# Substitutions on a three-helix binder facing a PAS-domain groove

The target is a PAS domain-containing protein from Kiloniella; PAS domains are widespread sensory modules. The site poses a mixed chemical problem. Its floor is a greasy stretch of β-strand rich in leucine, valine and tryptophan, while its rim carries charged and polar side chains and exposed backbone. A binder must bury enough nonpolar surface to hold the floor without leaving the polar groups at the rim unsatisfied.

Target sequence: MIDIIRGSELPKQAAAEESFCRLYDYWRSVTPSDRTLPGRQHINPAEITDLLGRVALVDVHHDNDRIHFQYRLWGSIMTDIMGQDCTGKFIHNLFSGKQLETIQHAFESVVEFGCPHFCEVTWGVEEQESRRYKRLLLPLAADGENVNMILGSIAETEPMIEQPSLSRYAR

Starting binder sequence: MTFEEIQEVVFSEIEKYATSKGFNDKETKKLIRLANFYLIFSGENANKDLALKAIKKYIDYLASQ

Backbone model:
Amino acid sequence: MIDIIRGSELPKQAAAEESFCRLYDYWRSVTPSDRTLPGRQHINPAEITDLLGRVALVDVHHDNDRIHFQYRLWGSIMTDIMGQDCTGKFIHNLFSGKQLETIQHAFESVVEFGCPHFCEVTWGVEEQESRRYKRLLLPLAADGENVNMILGSIAETEPMIEQPSLSRYAR
Amino acid sequence: MTFEEIQEVVFSEIEKYATSKGFNDKETKKLIRLANFYLIFSGENANKDLALKAIKKYIDYLASQ
Repeated sequence: MIDIIRGSELPKQAAAEESFCRLYDYWRSVTPSDRTLPGRQHINPAEITDLLGRVALVDVHHDNDRIHFQYRLWGSIMTDIMGQDCTGKFIHNLFSGKQLETIQHAFESVVEFGCPHFCEVTWGVEEQESRRYKRLLLPLAADGENVNMILGSIAETEPMIEQPSLSRYAR
Repeated sequence: MTFEEIQEVVFSEIEKYATSKGFNDKETKKLIRLANFYLIFSGENANKDLALKAIKKYIDYLASQ
């Protein structure tokens, strides 16, 4: 199981998603040469306007000996895919049980190792409603060392019903 | 300008522009949410003219498809 990305190349399953390749390449391209991680301040949304609907921005909150994760931003295409706008919500208010443990662990791994993270997940409460998703997480560190935000994206391996014009054009 | 003032101007201009390009109300609302995402992502560097330029360019691309 390889969830942390330590090399320069995305795993094959992640590289199959064009949006992940573009986001990963951009994230690497804006990393200052004297750092291993970019901060939010190095990301220019004008250069990735076509990707903004496909990404989420996660705040990392340290609270005593716990880390809490809150979606600061949630792209509209992510809402179409996941069925909910998660903007402003903490993951512990969105997920519970095993789902929460899994996503909490993934986000904590990004903070701990300061490395990108990729996985394939199944999401849904009922078997007939379950969907398979790919998830890419990219660490952001305002000071270049301490991860304080996560830039995330998902891709559905079996797309749901398409939105009329915007989802058709957003491809 | 305050951040809220920037939001008001950008949302109004994007609504007018998207409508002029033939996008319906639902599509236009999604484009306004995208503009808001852009502005919040920009944070302290939020700039009215840069946001309008970037989102209108994207609207032009969408309309050309």

Every structure and every binding verdict below is computed, the verdicts coming from a predicted interface score; nothing here is measured.

In the starting model, helix 2 of the binder does most of the work. Its Leu34, Phe37, Tyr38 and Phe41 cover target residues Leu52, Val55, Leu73, Trp74 and Pro45, and the backbones of Ile40 and Phe41 hydrogen-bond to target Arg40. Helix 3 adds Ala54 on target Ala46 and Tyr58 on target Thr49 and Asp50. Each mutant is compared with the parent, the best design so far.

## p.Thr28Val

Model output for p.Thr28Val: improved binding to the target. The mutant becomes the parent. Residue 28 lies on helix 2 and has no steady target contact as either threonine or valine. The substitution replaces a hydroxyl with a methyl group at nearly constant size. Elsewhere, binder Phe41 now also packs on target Arg40, while binder Arg33 loses its salt bridge with target Asp85. These small shifts do not clearly explain the gain.

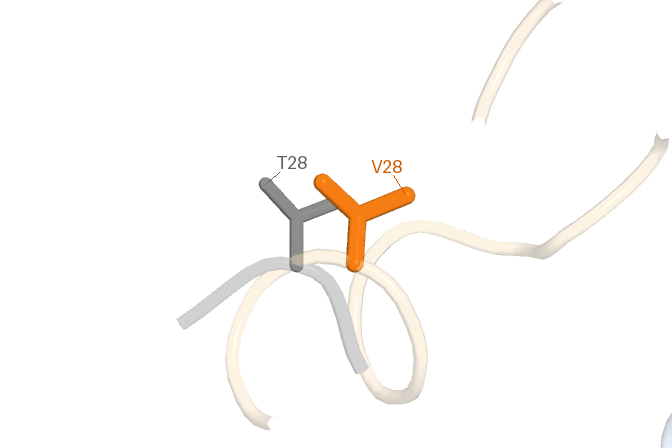
Close-up of p.Thr28Val, with the old side chain in gray and the new one in orange; no target residue (blue in these views) is close enough to be drawn. Each close-up shows one of several predicted models, with close polar atoms joined by dashes; the text counts only contacts that most of the models share.

## p.Leu31Met and p.Tyr58Phe

If p.Leu31Met and p.Tyr58Phe are introduced together, the predicted verdict for binding is a large impairment, and the parent stands. Leu31, on helix 2, has no steady target contact. Tyr58, on helix 3, packs on target Thr49 and Asp50. The mutant yields no reliable pose, so its new contacts cannot be read. Losing the tyrosine hydroxyl beside two polar residues may contribute, but the pair does not separate the two effects.

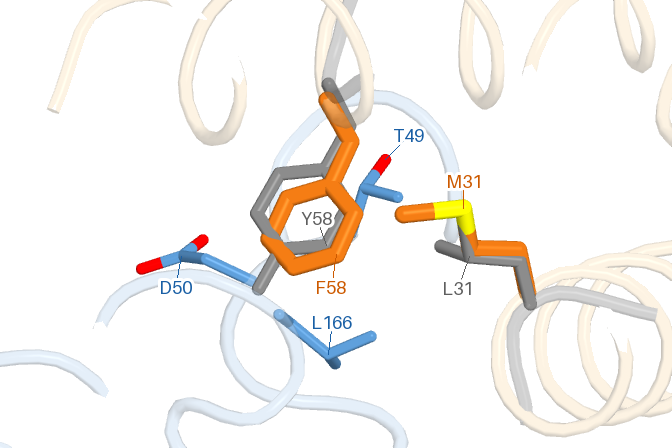
Close-up of p.Tyr58Phe and p.Leu31Met, laid onto the parent's pose, with target Thr49, Asp50 and Leu166.

## p.Leu34Trp, p.Ala54Glu and p.Gln65Phe

This triple mutant leaves the predicted hold of the binder on the target much looser than the parent's, and is not carried forward. In the parent, Leu34 on helix 2 packs on target Leu52, and Ala54 on helix 3 packs on target Ala46; Gln65, at the chain end, touches nothing steadily. The mutant's placement is too uncertain to interpret. A plausible inference is that a bulky indole and a charged carboxylate both fit poorly where small nonpolar contacts stood, though no single substitution can be blamed.

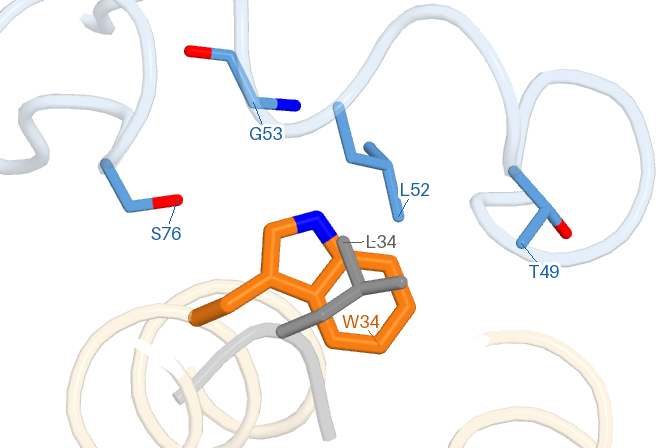
Close-up of p.Leu34Trp, with target Thr49, Leu52, Gly53 and Ser76.

## p.Phe41Arg and p.Gln65Leu

Together, p.Phe41Arg and p.Gln65Leu are predicted to weaken binding severely, and the parent is kept. Phe41, on helix 2, packs on target Arg40, Ile43, Pro45, Leu57 and Leu73, and its backbone hydrogen-bonds to target Arg40. Gln65 has no steady contact. No trustworthy pose emerges for the mutant. Arginine would bring positive charge into a nonpolar pocket and close to the target's own Arg40, which probably disfavors it, although p.Gln65Leu is not tested separately.

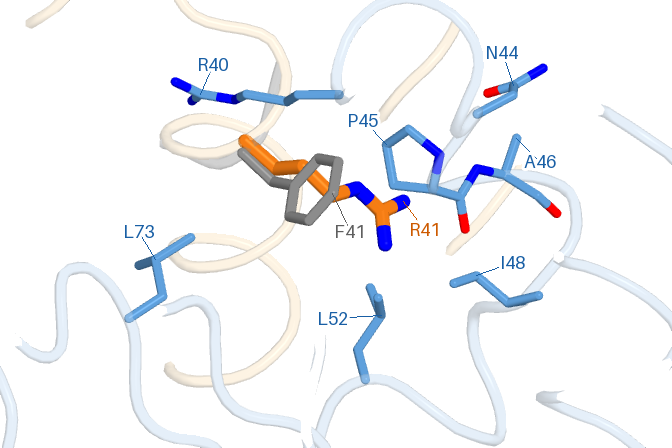
Close-up of p.Phe41Arg, laid onto the parent's pose, with target Arg40, Asn44, Pro45, Ala46, Ile48, Leu52 and Leu73.

## p.Asn45Asp

The complex between the target and the p.Asn45Asp mutant is predicted to bind less tightly than the parent, which remains in place. Asn45 sits in the loop between helices 2 and 3 and makes no steady target contact. The substitution exchanges a neutral amide for a negatively charged carboxylate of similar size. The mutant's pose is not dependable, and the parent's contacts offer no explanation for the loss.

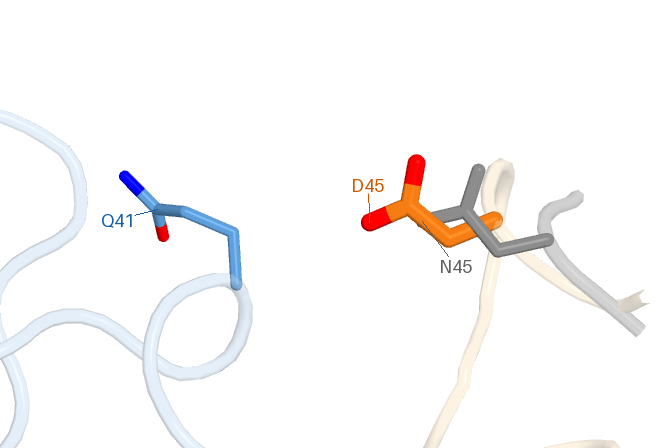
Close-up of p.Asn45Asp, with target Gln41.

## p.Phe41Gln

Model output for p.Phe41Gln: strongly impaired binding to the target. The parent is retained. Here position 41 changes alone, so the predicted loss belongs to this substitution. The phenyl ring that packs on target Ile43, Pro45, Leu57 and Leu73 gives way to a polar amide. The model does not settle on a clear arrangement, but glutamine likely pays a cost for burying its amide among nonpolar side chains.

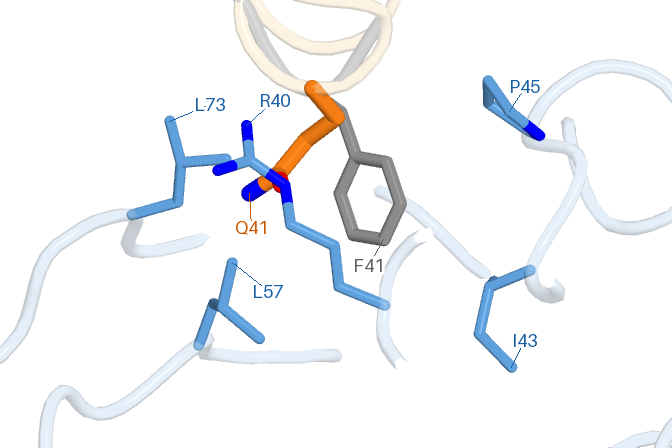
Close-up of p.Phe41Gln, laid onto the parent's pose, with target Arg40, Ile43, Pro45, Leu57 and Leu73.

## p.Phe23Gly and p.Lys30Ser

If p.Phe23Gly and p.Lys30Ser are introduced, the predicted verdict for binding is impairment, and the parent persists. Phe23 lies in the loop before helix 2 without a steady contact; as glycine it only grazes target Leu166. Lys30, on helix 2, forms a salt bridge with target Asp80, whereas serine makes just a marginal contact with target Ser76. The pose shifts. Binder Asn24 and Glu27 gain hydrogen bonds to target Ser167, the latter to its backbone, but Phe41 no longer packs on target Arg40. Loss of the lysine's charge pairing may outweigh the new bonds, though the two substitutions remain entangled.

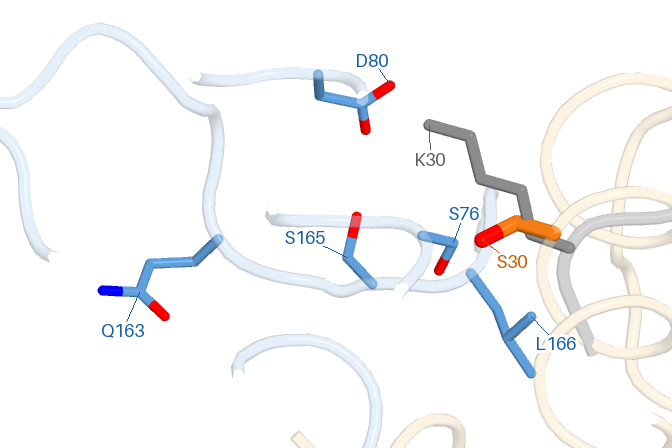
Close-up of p.Lys30Ser, with target Ser76, Asp80, Gln163, Ser165 and Leu166.

## p.Leu34Met and p.Leu62Met

The double mutant p.Leu34Met and p.Leu62Met leaves the predicted hold on the target looser than before, so the parent does not change. Leu34 packs on target Leu52 from helix 2, while Leu62, on helix 3, has no steady contact. Both replacements are nonpolar but more flexible. Ordering a longer, looser side chain may carry a cost at position 34; without a confident model of the mutant, this stays tentative.

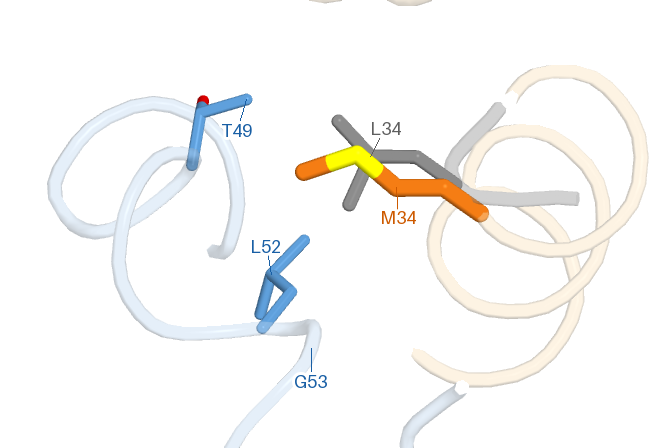
Close-up of p.Leu34Met, with target Thr49, Leu52 and Gly53.

## p.Ile40Lys and p.Leu62Phe

Together, p.Ile40Lys and p.Leu62Phe have almost no predicted effect on binding, and the parent is kept. Residue 40, on helix 2, packs on target Leu73 and hydrogen-bonds through its backbone to target Arg40; both contacts survive as lysine. On helix 3, Phe62 comes only marginally near target Arg168, and binder Glu27 gains packing on target Leu166. The nonpolar part of the lysine chain can plausibly replace isoleucine's packing, which fits the flat result.

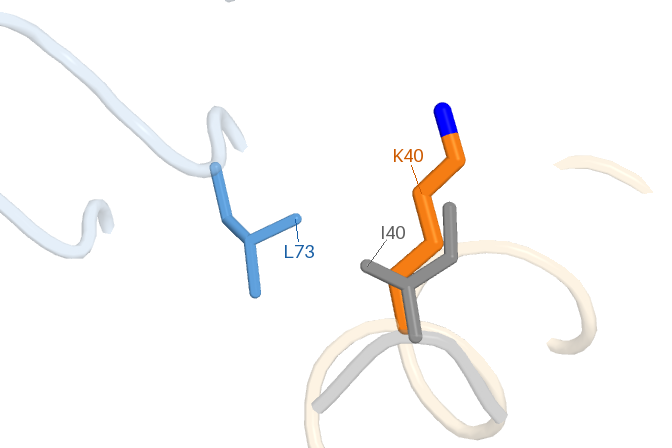
Close-up of p.Ile40Lys, with target Leu73.

## p.Leu34Asp and p.Tyr38Arg

The complex between the target and the p.Leu34Asp, p.Tyr38Arg mutant is predicted to bind far less tightly than the parent, which continues unchanged. Both residues are on helix 2: Leu34 packs on target Leu52, and Tyr38 on target Pro45, Ala46 and Leu52. The substitutions put two charges where nonpolar packing stood. That is a likely reason for the loss, but the mutant's binding mode is unresolved and the two contributions cannot be divided.

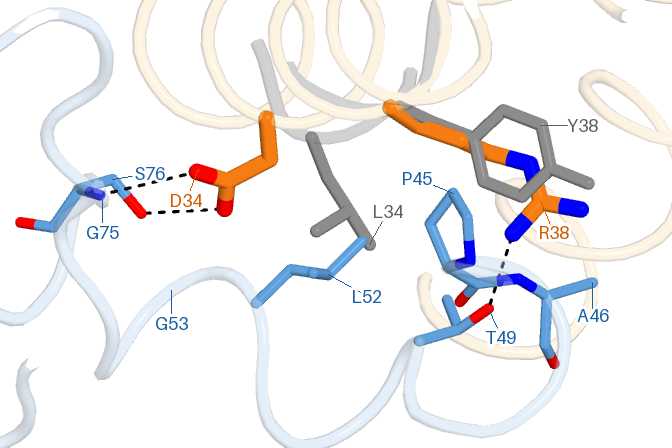
Close-up of p.Tyr38Arg and p.Leu34Asp, with target Pro45, Ala46, Thr49, Leu52, Gly53, Gly75 and Ser76.

## p.Leu31Pro, p.Tyr38Phe and p.Phe41His

Model output for p.Leu31Pro, p.Tyr38Phe and p.Phe41His: severely impaired binding to the target. The mutant is set aside. All three positions lie on helix 2. Leu31 has no steady contact, Tyr38 covers target Pro45, Ala46 and Leu52, and Phe41 fills the pocket around target Leu57 and Leu73. Proline within a helix is disruptive, which may account for much of the damage, but the other two changes could also contribute, and the new contacts are not defined.

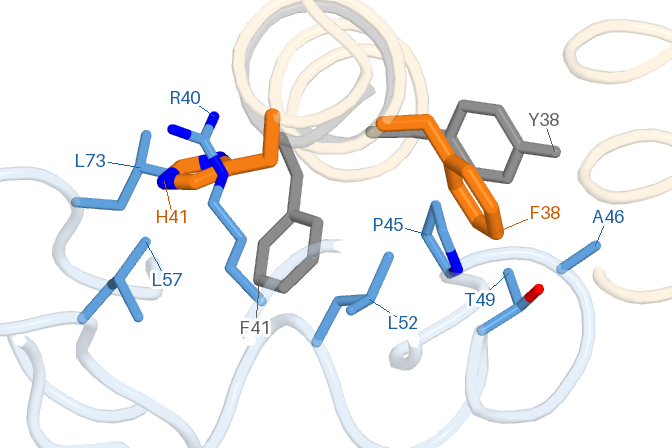
Close-up of p.Phe41His and p.Tyr38Phe, laid onto the parent's pose, with target Arg40, Pro45, Ala46, Thr49, Leu52, Leu57 and Leu73.

## p.Leu34Val and p.Tyr38Trp

If p.Leu34Val and p.Tyr38Trp are introduced, the predicted verdict for binding is a large impairment, and the parent survives. Valine shortens the side chain that reaches target Leu52, while tryptophan enlarges the one resting on target Pro45, Ala46 and Leu52. The altered interface cannot be read with confidence. Both residues stay largely nonpolar, so a mismatch of size is the more likely cause, shared between them in unknown proportion.

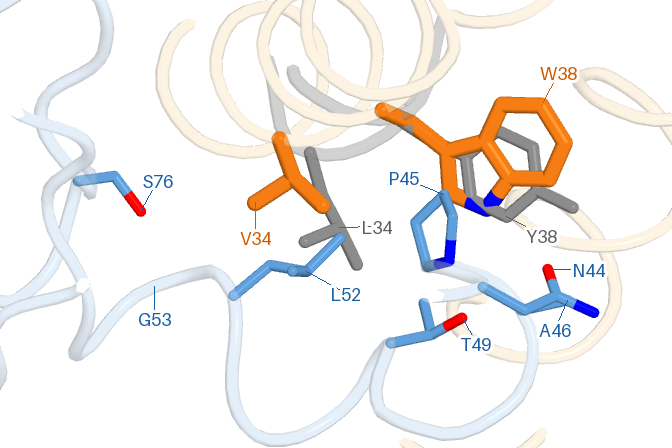
Close-up of p.Tyr38Trp and p.Leu34Val, with target Asn44, Pro45, Ala46, Thr49, Leu52, Gly53 and Ser76.

## p.Lys30Asn and p.Phe37Trp

This double mutant leaves the predicted hold on the target much looser than the parent's, and it goes no further. On helix 2, Lys30 pairs with target Asp80, and Phe37 packs on target Leu52, Val55, Leu73, Trp74 and Gly75. Asparagine removes the positive charge, and tryptophan adds bulk at a crowded position. Either could matter, and the uncertain pose does not tell them apart.

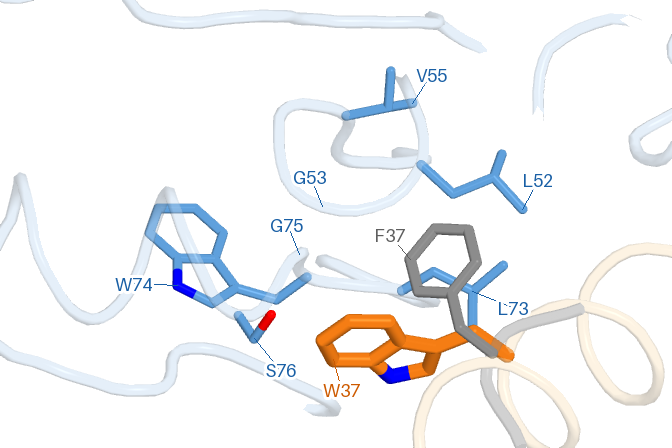
Close-up of p.Phe37Trp, with target Leu52, Gly53, Val55, Leu73, Trp74, Gly75 and Ser76.

## p.Phe37Trp

On its own, p.Phe37Trp is predicted to weaken binding severely, and the parent is unchanged. This isolates the tryptophan: with Lys30 intact, the loss is still large. Phe37 already touches five target residues, among them Leu52 and Trp74, so the larger indole probably does not fit the same space, although no dependable pose shows where it goes.

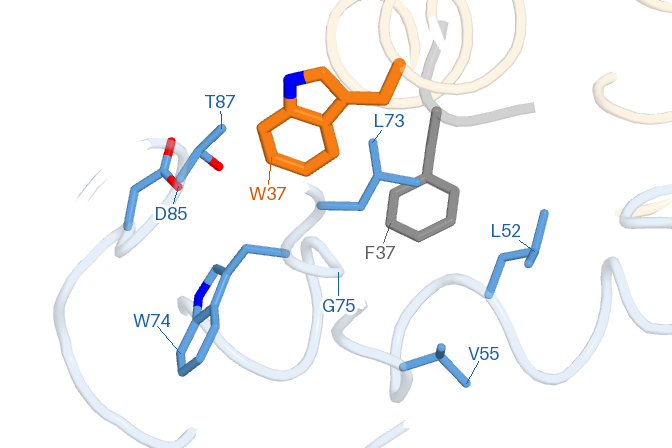
Close-up of p.Phe37Trp, with target Leu52, Val55, Leu73, Trp74, Gly75, Asp85 and Thr87.

## p.Phe37Tyr, p.Tyr58Thr and p.Leu62Tyr

The complex between the target and this triple mutant is predicted to bind less tightly than the parent, which is retained. Tyr37 keeps only target Leu52 from its former set. On helix 3, Thr58 loses the contacts with target Thr49 and Asp50, and Tyr62 just grazes target Thr49. The pose shifts: Leu34 trades target Leu52 for Thr49, Lys30 drops its salt bridge with target Asp80, and Tyr38 leaves target Leu52, while Phe41 gains target Leu151. The smaller threonine may surrender a useful anchor, but the combination assigns no blame.

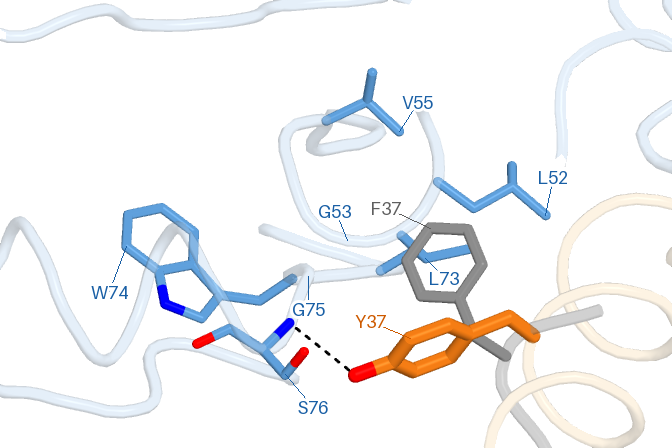
Close-up of p.Phe37Tyr, with target Leu52, Gly53, Val55, Leu73, Trp74, Gly75 and Ser76.

## p.Glu27Asn, p.Phe37Leu and p.Phe41Leu

Model output for p.Glu27Asn, p.Phe37Leu and p.Phe41Leu: essentially unaltered binding to the target. The parent stays. All three sit on helix 2. Asn27 gains packing on target Arg171 and a hydrogen bond to its backbone. Leu37 keeps target Leu52, Leu73 and Gly75 but gives up Val55 and Trp74; Leu41 keeps target Ile43 and Pro45, along with its backbone bond to target Arg40, but loses Leu57 and Leu73. The pose shifts, and new polar contact may offset the smaller nonpolar surface.

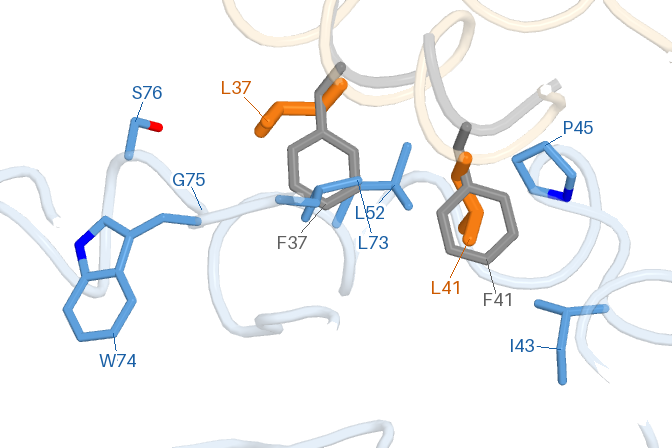
Close-up of p.Phe41Leu and p.Phe37Leu, with target Ile43, Pro45, Leu52, Leu73, Trp74, Gly75 and Ser76.

## p.Glu27Leu, p.Leu62Met and p.Gln65Met

If p.Glu27Leu, p.Leu62Met and p.Gln65Met are introduced, the predicted verdict for binding is a large impairment, and the parent remains. Glu27 is on helix 2, Leu62 on helix 3 and Gln65 at the chain end; none has a steady target contact in the parent. The mutant's pose is unreliable, so the contacts do not explain the result, and the three effects stay mixed.

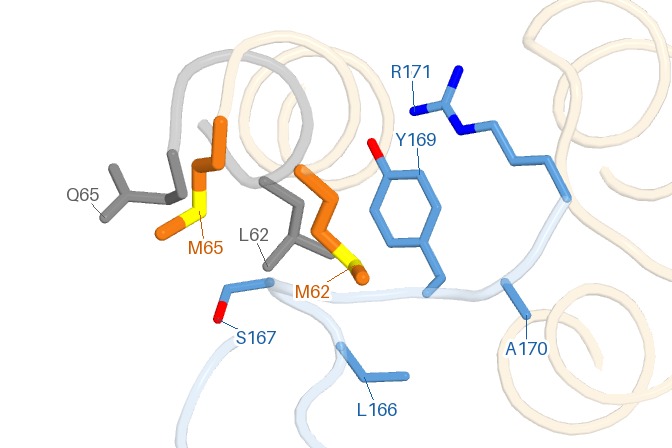
Close-up of p.Leu62Met and p.Gln65Met, with target Leu166, Ser167, Tyr169, Ala170 and Arg171.

## p.Phe37Tyr and p.Phe41Met

The pair p.Phe37Tyr and p.Phe41Met leaves the predicted hold on the target much tighter than the parent's, and the mutant becomes the new parent. Tyr37 packs on target Leu52, Gly53, Leu73, Gly75 and Ser76, and its side chain hydrogen-bonds to the backbone of Ser76. Met41 packs on target Ile43, Pro45, Leu52 and Leu73, though its backbone bond to target Arg40 is no longer seen. Ile40 gains target Arg72, and Lys30 loses its salt bridge with target Asp80. Tyrosine probably helps by adding a polar group while staying aromatic, and methionine by remaining nonpolar; their shares are not separated.

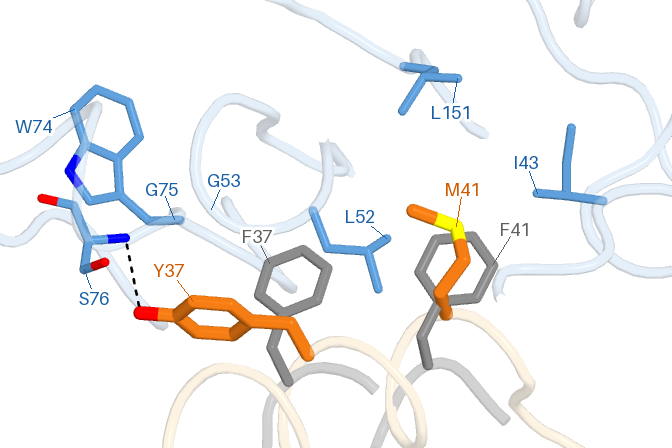
Close-up of p.Phe41Met and p.Phe37Tyr, with target Ile43, Leu52, Gly53, Trp74, Gly75, Ser76 and Leu151.

## p.Lys26Ser, p.Arg33Met and p.Ile55Leu

Together, p.Lys26Ser, p.Arg33Met and p.Ile55Leu are predicted to improve binding, and all three are carried forward. Ser26, on helix 2, has no steady target contact, as with the lysine before it. Met33, also on helix 2, brushes target Ser76 just as arginine does, and Leu55, on helix 3, stays at the margin of target Thr49. The contacts are essentially unchanged, so they do not explain the gain or show which substitution supplies it.

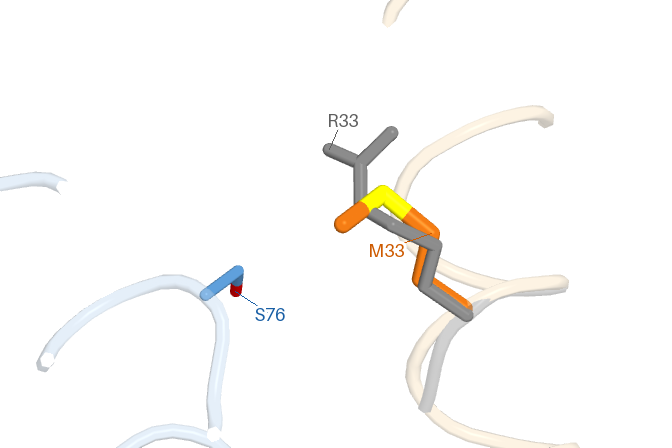
Close-up of p.Arg33Met, with target Ser76.

## The resulting design

The best design overall is this latest mutant, which combines p.Lys26Ser, p.Thr28Val, p.Arg33Met, p.Phe37Tyr, p.Phe41Met and p.Ile55Leu. It is predicted to bind far better than the starting design, with a confidently modelled interface.

Final binder sequence: MTFEEIQEVVFSEIEKYATSKGFNDSEVKKLIMLANYYLIMSGENANKDLALKALKKYIDYLASQ

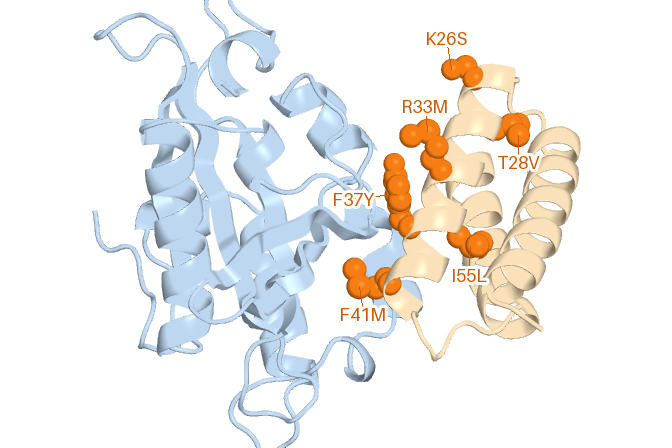
The whole final complex, with the target in pale blue, the binder in pale orange and the side chains that differ from the start shown as orange spheres.

## What this target wants from a binder

The predictions favor a nonpolar face on helix 2 with a few well-placed polar groups. Position 41 needs a nonpolar side chain: glutamine alone is strongly disfavored, arginine and histidine appear only in failing combinations, leucine is tolerated in one combination, and methionine belongs to the most improved pair. Position 37 needs a side chain that covers target Leu52 and Leu73 without excess bulk. Tryptophan alone is costly; tyrosine can add a bond to the backbone of target Ser76, but its benefit depends on its partners, since it also occurs in a weaker mutant.

Leucine at 34 and tyrosine at 38 are best kept, as every combination that alters them is predicted to lose, though neither is tested alone. The same caution applies to Ala54 and Tyr58 on helix 3, which meet target Ala46 and the Thr49–Asp50 pair. At position 40, the backbone bond to target Arg40 matters more visibly than side-chain identity, because lysine preserves the contacts. The salt bridge from Lys30 to target Asp80 appears dispensable, since it is absent from the strongly improved pair.

The predictions advise against charge in the nonpolar groove, oversized aromatics at position 37 and proline within helix 2. They also show that residues away from the interface matter: p.Thr28Val helps and p.Asn45Asp hurts, each alone, for reasons the contacts do not reveal.